Helical protein surfaces pose a problem of mixed chemistry: a binder must cover exposed nonpolar groups while accommodating the charged side chains around them. The site considered here is such a surface, on a hemerythrin-like domain-containing protein from Candidatus Moranbacteria, and the binder is a 118-residue nanobody. All structures are computed, so every effect on binding is a prediction rather than a measurement.

Target sequence: MNREIIIELKDEHRRIITLLNEVDMNGSQEKVKELILALQGIVVQHLHKEDTLIYPELLHSKNESIIMLGNGFLHSMTEYSVIFVDVTRRILESTNQFDSLLKEDYKKIKDKIKDRIFIEEKALFPVYEGLGEKQL

Starting binder: QVKLEESGGGLVQAGGSLRLSCAASGRTDDLLFIGWFRQTPGKERELVAAISLNFDFTHYADSVKGRFTISRDNAKSTVYLQMNSLKPEDTAVYYCAALDFALNWAYWGPGTQVTVSS

Here is the predicted structure of the unmutated complex.
């Protein structure tokens, strides 16, 4: 039900944050690439669940503020996805030490993902859970 | 606590422009959007435009798309509504409001009158 998917998504958030924090761009390139591959896998599945289970319910609501919230999250997800794909590809394709620009770009996307996770748990998920309880 | 205060209303000819400002003071870290509503006598308030405080995202009512632009100056904690190509039907009291994380428009300014003459 709605509660079960939210629990699963929150568990995935904890794993994503753990992986993001374990990446040390000044450390072993082999270890960084291993962590980035794991991160890519969980992020892709996480976004797919949100696209198929969460956003449709919000966007079909009769409440204009709920629709506006859903559109805002969906629009920003597209922007973050492009950046995430670019940064992770550059990491995985590196054959030399990571340059300072790539390290800076990683820090930026890490911070953006953490901020998004926070807002999802504070606003998006409670609104979604409320739809399942009140409108059914 | 959030306090909102509008300015920039007034009288303008049809086809003209006005820029409304909404100064926000207090804690805004638990807000999702700041928006502009308008109300004509005898009608309910309607959402005109909103800007996200957390994302790069703006929303507009169909009746104002292409004519109104909402923007934000983070350094001044101010949200602006640029109103171009104004029509007599845009005449209303314009209210700044803030949407909290519970999806309540919980904070409102006192309103500013916009009058568009023929």

Numbering is sequential along each chain and follows no antibody scheme. Each variant is made from, and compared with, the baseline, which is the best binder so far.

## Variant 1

F33I, N54L and L103V alter each of the binder's CDR loops. Binder Phe33 contacts target Met68, Asn54 meets target Ile119, and Leu103 covers target Ile66, Leu69 and Val127. After these edits, the binder is predicted to bind about as before. Ile33 adds target Leu69, Val103 keeps its predecessor's partners, and Leu54 only grazes the surface. The nonpolar packing appears largely conserved, and the baseline stays.

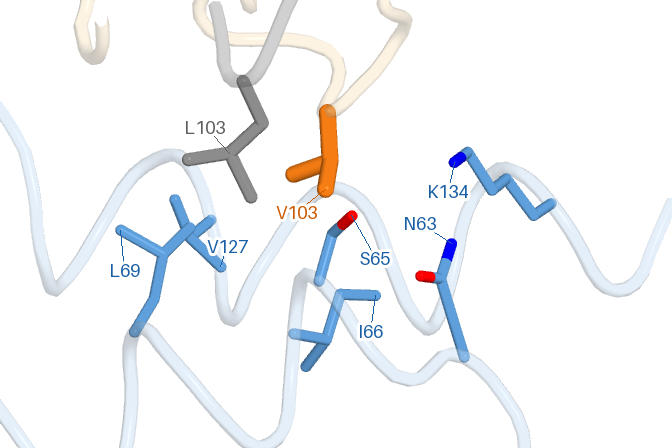
L103V is shown near target Ile66, Leu69 and Val127, with the old side chain gray, the new one orange and target residues blue. Only one of the repeated predictions is pictured each time, with dashes for its possible hydrogen bonds; some don't hold up in repeat predictions, and the text doesn't count them.

## Variant 2

L99A shortens a CDR3 leucine that rests against target Ser65. The variant's predicted affinity stays roughly level with the baseline. Ala99 makes no steady contact, but binder Leu103 now reaches target Ser65, which may compensate. The edit is not kept.

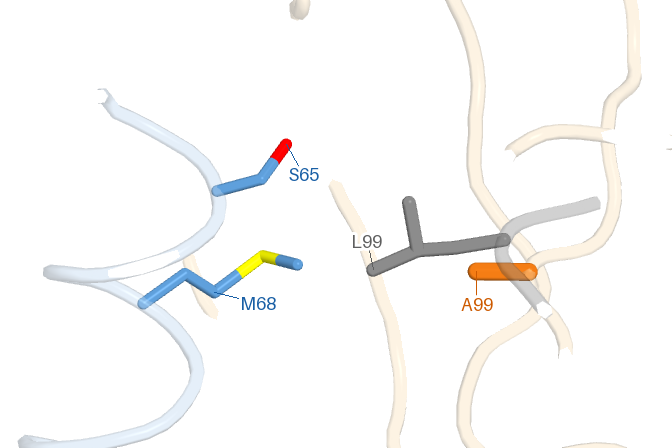
L99A is shown with target Ser65 and Met68.

## Variant 3

F101E places an acid in CDR3, where phenylalanine lies against target Lys122 and Ala123. The edit seems to diminish predicted affinity sharply. No reliable binding arrangement emerges. Although glutamate could in principle pair with the lysine, a ring covering its hydrocarbon stem may matter more.

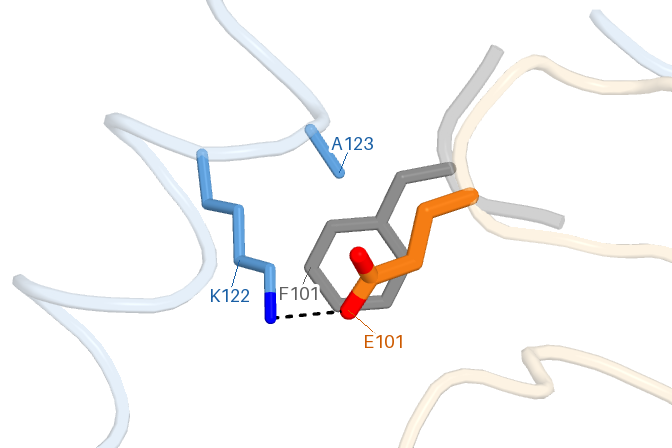
F101E is shown with target Lys122 and Ala123.

## Variant 4

L32R, F57N and L103F come together. In CDR1, Leu32 contacts target Leu69 and Ala123; in CDR2, Phe57 covers target Asn71, Gly72 and His75; and Leu103 occupies the patch around target Ile66. For this variant, binding is expected to deteriorate. The binder adopts a different pose, with Arg32 forming a salt bridge to target Asp51, Asn57 beside target His75, and Phe103 near target Val44 and Phe84. These contacts apparently fail to replace the original fit, though no single edit can be blamed.

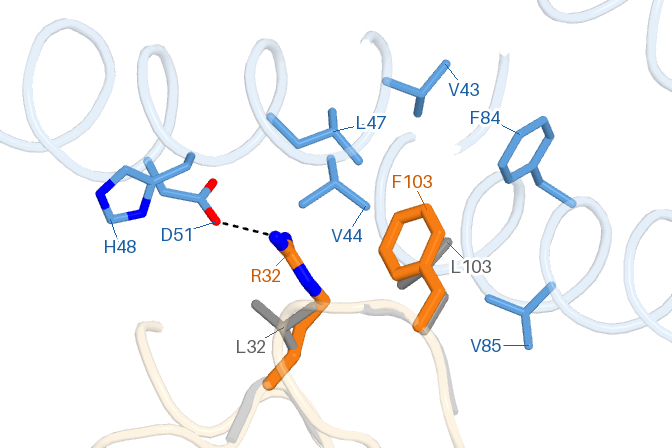
L103F and L32R are shown with target Val44, Leu47, Asp51 and Phe84, with the old binder laid onto the new pose.

## Variant 5

H59M replaces a CDR2 histidine that touches target Met68. With this edit in the binder, predicted affinity falls. Met59 still meets the same residue, but binder Ala50 no longer does. A flexible thioether may organize this patch less well than a rigid, polar ring.

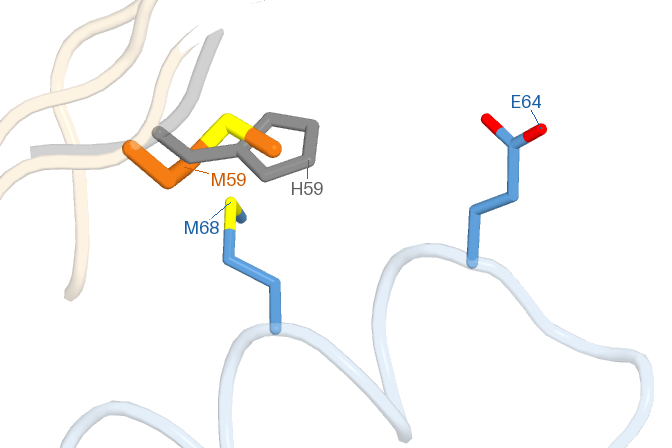
H59M is shown with target Glu64 and Met68.

## Variant 6

F55E removes a CDR2 ring that spans target Gly72, Phe73, Ser76 and Ile119. After the edit, the binder is predicted to bind more loosely. Glu55 contacts only target Ser76, with which it forms a hydrogen bond. In this setting, that bond may not repay the cost of partly burying a charge.

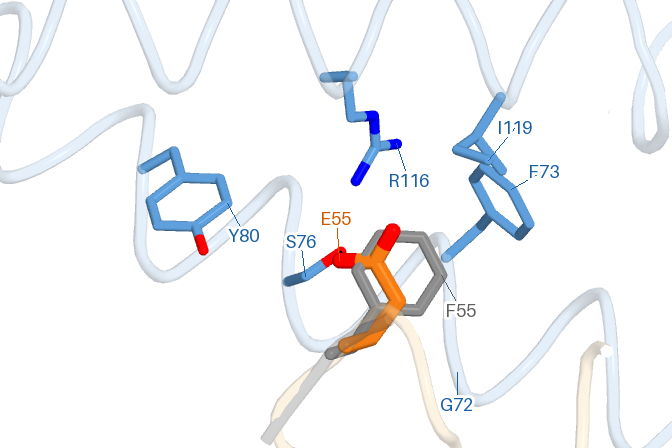
F55E is shown with target Gly72, Phe73, Ser76 and Ile119.

## Variant 7

F57L substitutes leucine for the ring over target Asn71, Gly72 and His75. Computed affinity sinks far below the baseline. The binder can no longer be placed with confidence. Glycine leaves the helix backbone exposed, and a flat ring plausibly fits that shallow spot better than a branched chain.

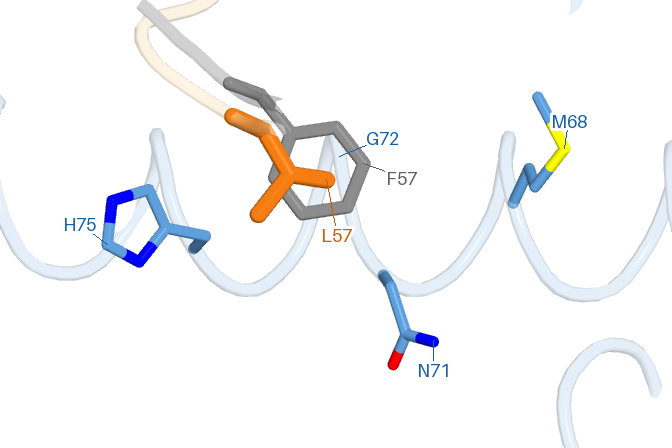
F57L is shown with target Asn71, Gly72 and His75.

## Variant 8

F101Y, A102T and L103A alter consecutive CDR3 residues. Phe101 contacts target Lys122 and Ala123, Ala102 has no steady partner, and Leu103 covers target Ile66, Leu69 and Val127. The combination seems to enhance predicted affinity and becomes the baseline. Tyr101 preserves the ring's contacts, Thr102 brushes target Val127, and Ala103 only skims the leucine's patch. These contacts do not explain the gain, which cannot be assigned to one edit.

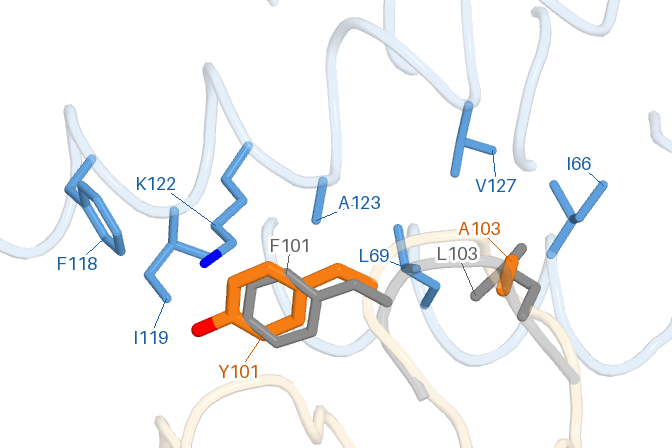
F101Y and L103A are shown with target Leu69, Lys122, Ala123 and Val127.

## Variant 9

F57V puts a small, branched side chain in place of the ring on target Asn71, Gly72 and His75. Modeled binding deteriorates severely. No dependable pose is found, again suggesting that hydrophobicity alone is insufficient here.

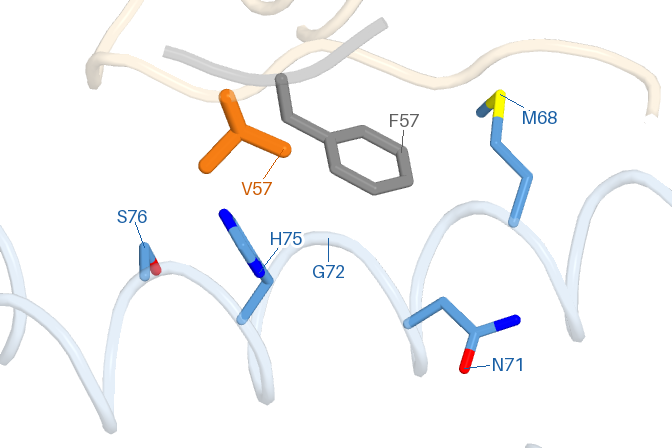
F57V is shown with target Asn71, Gly72 and His75.

## Variant 10

N54S shortens a CDR2 residue that now only grazes target Ile119. With serine in place, predicted affinity rises, and the edit is carried forward. Ser54 has no steady target contact. Binder Leu47, His59 and Tyr101 gain target Met68, Ile67 and Phe118, respectively, while the losses include a salt bridge from binder Asp30 to target Lys122. The benefit may be indirect, with a smaller residue letting the binder settle differently.

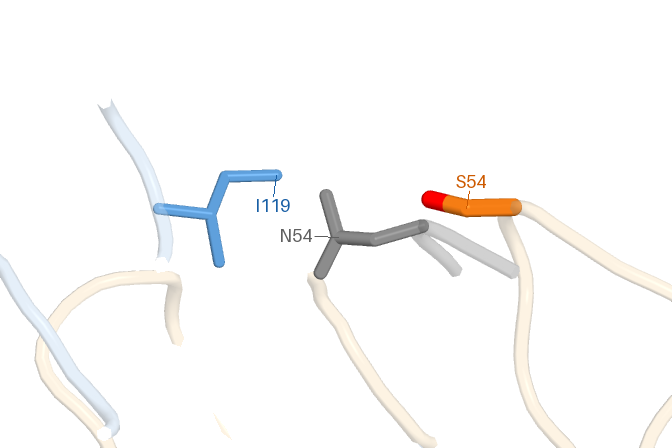
N54S is shown with target Ile119.

## Variant 11

L32M, F57Q and Y101L replace the leucine on target Ile119, the phenylalanine over target Gly72, and the tyrosine against target Phe118 and Lys122. After these edits, the binder is expected to bind far more loosely. Its position on the target becomes uncertain. Loss of both rings is a plausible cause, although the edits are not separated.

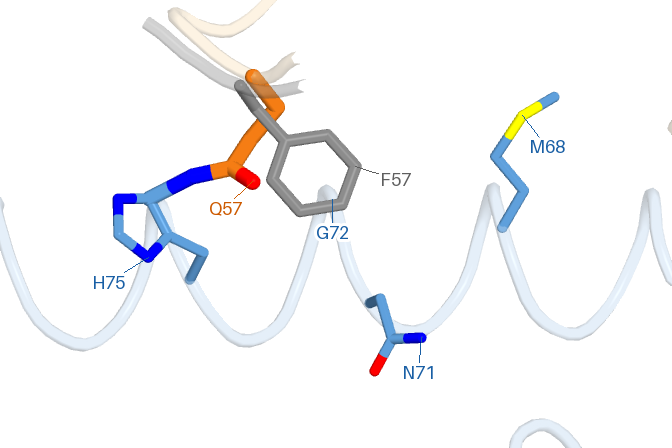
F57Q is shown with target Asn71, Gly72 and His75.

## Variant 12

F55Y, F57I and Y101I change the binder's rings at target Gly72 and Ser76, at target Asn71, Gly72 and His75, and at target Phe118 and Lys122, respectively. Predicted affinity drops far below the baseline. No convincing complex results. The isoleucines may lack the flat faces these surfaces favor, but a contribution from Tyr55 cannot be excluded.

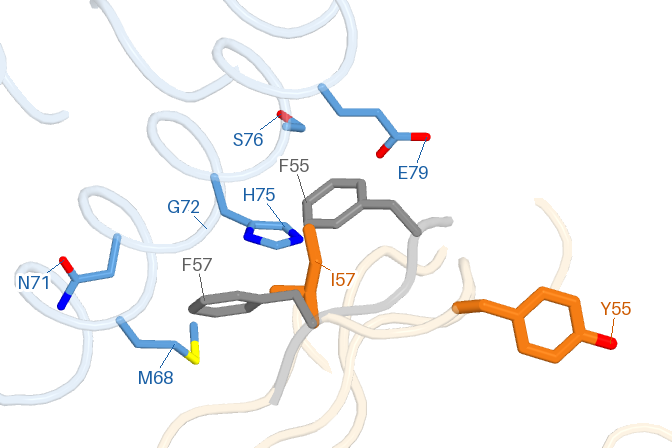
F55Y and F57I are shown with target Gly72, His75 and Ser76, with the variant laid onto the earlier design's pose.

## Variant 13

F55D exchanges the ring on target Gly72 and Ser76 for a short acid. The edit seems to enhance predicted affinity and joins the baseline. Asp55 lies near target Glu79, a normally repulsive pairing that does not explain the gain. Binder Asp56 trades a backbone hydrogen bond with target His75 for a side-chain one, so a local adjustment may contribute. The contrast with F55E could reflect side-chain length or the intervening edits.

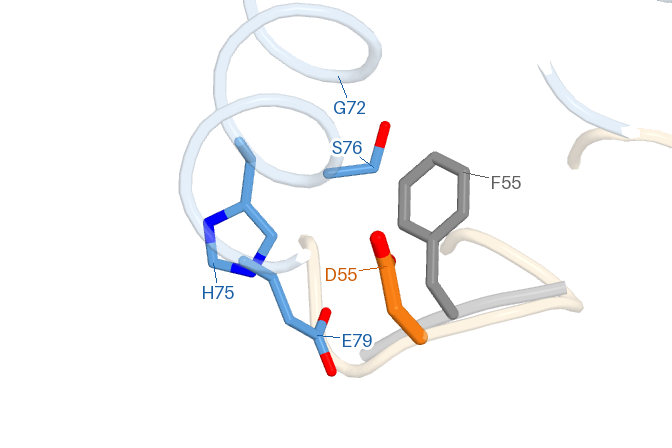
F55D is shown with target His75, Ser76 and Glu79.

## Variant 14

D55F, F57Y and T102A replace the acid near target Glu79, the ring over target Gly72, and a threonine brushing target Lys122 and Ala123. For this variant, binding is predicted to weaken. Phe55 covers target Gly72, Phe73 and Ser76, and Tyr57 keeps the ring's contacts. However, binder Asp56 reverts to its backbone hydrogen bond, and Tyr101 loses target Lys122. Reversal of F55D plausibly contributes, though it is not isolated here.

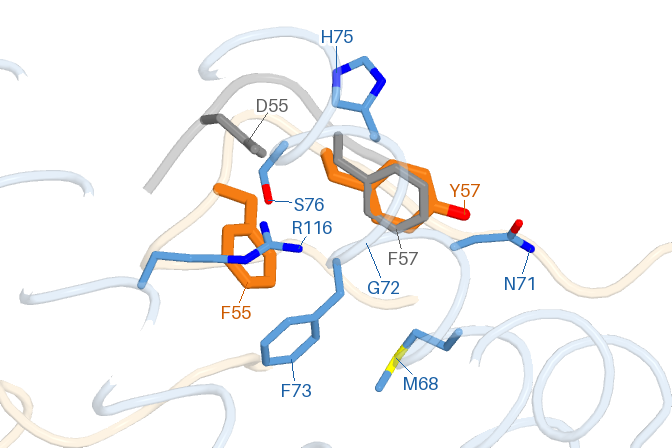
F57Y and D55F are shown with target Gly72, Phe73, His75 and Ser76.

## Variant 15

A50Y, F57T and T102W change a CDR2 alanine against target Met68, the ring over target Gly72, and the threonine near target Lys122. With these edits, predicted affinity falls steeply. The binder has no well-defined placement. Ring loss at position 57 may suffice, and the bulky additions could also crowd the interface.

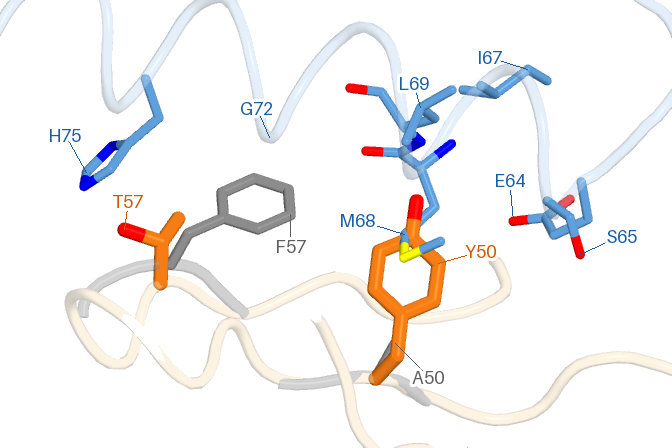
F57T and A50Y are shown with target Met68, Gly72 and His75.

## Variant 16

D56Q, F57Y and T102D alter the aspartate bonded to target His75, the ring over target Gly72, and the threonine beside target Lys122. Afterward, the binder is expected to bind about as before, and the baseline stays. Gln56 loses the hydrogen bond, Tyr57 preserves the packing, and Asp102 forms a salt bridge with target Lys122. Gain and loss may cancel, and tyrosine appears tolerable at position 57 in this combination.

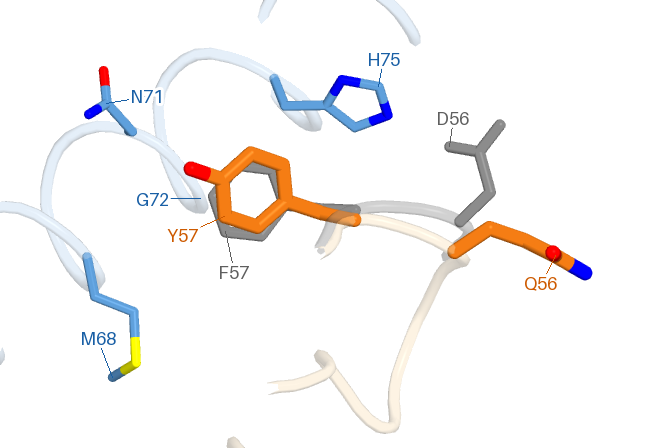
F57Y and D56Q are shown with target Asn71, Gly72 and His75.

## Variant 17

Y101F removes the hydroxyl from the ring against target Phe118 and Lys122. Computed affinity remains about level with the baseline. Phe101 has the same partners, suggesting that the ring matters and the hydroxyl adds little. Tyrosine is retained.

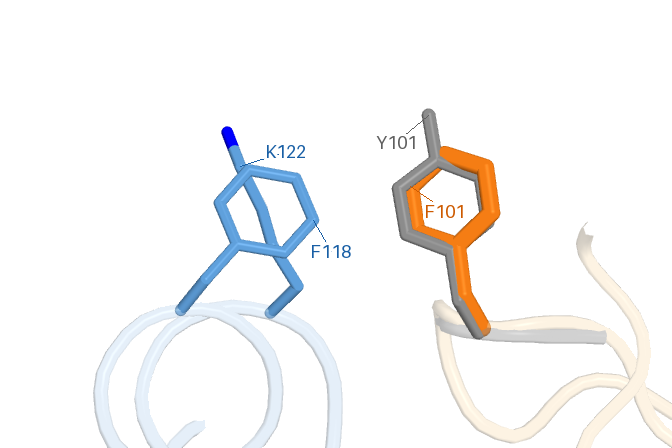
Y101F is shown with target Phe118 and Lys122.

## Variant 18

Y101F, T102S and A103G trim the tyrosine on target Phe118 and Lys122, the lightly engaged threonine, and the alanine now resting on target Ala123. Binding is predicted to deteriorate. Phe101 trades target Lys122 for Ile119, while Ser102 and Gly103 make only glancing contact. Because Y101F alone appears neutral, the other edits are implicated, perhaps through lost methyl groups and a more flexible loop.

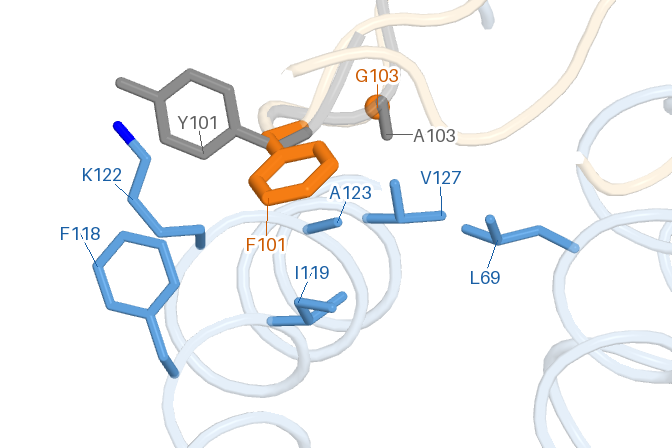
Y101F and A103G are shown with target Phe118, Ile119, Lys122 and Ala123.

## Final design and site preferences

The best design is variant 13, which carries N54S, F55D, F101Y, A102T and L103A. It is predicted to bind far better than the starting binder, with a confidently modeled interface.

Final binder: QVKLEESGGGLVQAGGSLRLSCAASGRTDDLLFIGWFRQTPGKERELVAAISLSDDFTHYADSVKGRFTISRDNAKSTVYLQMNSLKPEDTAVYYCAALDYTANWAYWGPGTQVTVSS

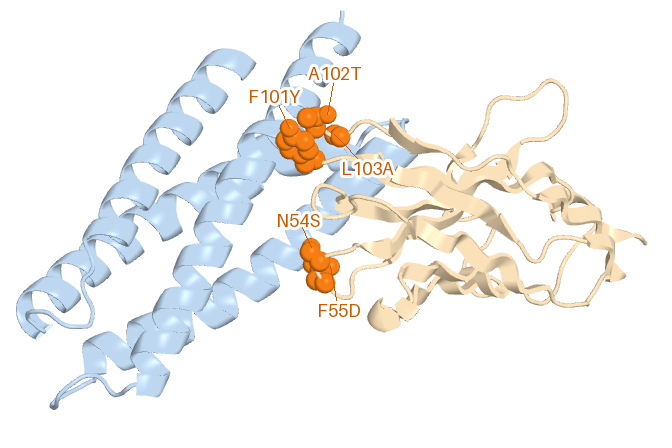
The final complex is shown with the target pale blue, the binder pale orange and the side chains that differ from the start as orange spheres.

The predictions favor aromatic rings at binder position 57, over target Asn71, Gly72 and His75, and at position 101, against target Phe118 and Lys122. Phenylalanine is best supported at 57, while phenylalanine or tyrosine serves at 101. Binder Phe33, Leu47, Ala50, His59 and Trp105 surround target Met68, and the last two also form hydrogen bonds to target Glu64 and Ser65, respectively. Within this group only His59 is edited alone, and it is preferred to methionine.

Beside the rings, the predictions favor compact binder residues: serine at 54, aspartate at 55, and the jointly introduced threonine and alanine at 102 and 103. They argue against nonaromatic residues at 57 or 101, against trimming 102 and 103 together to serine and glycine, and against assuming that glutamate can stand in for aspartate at 55.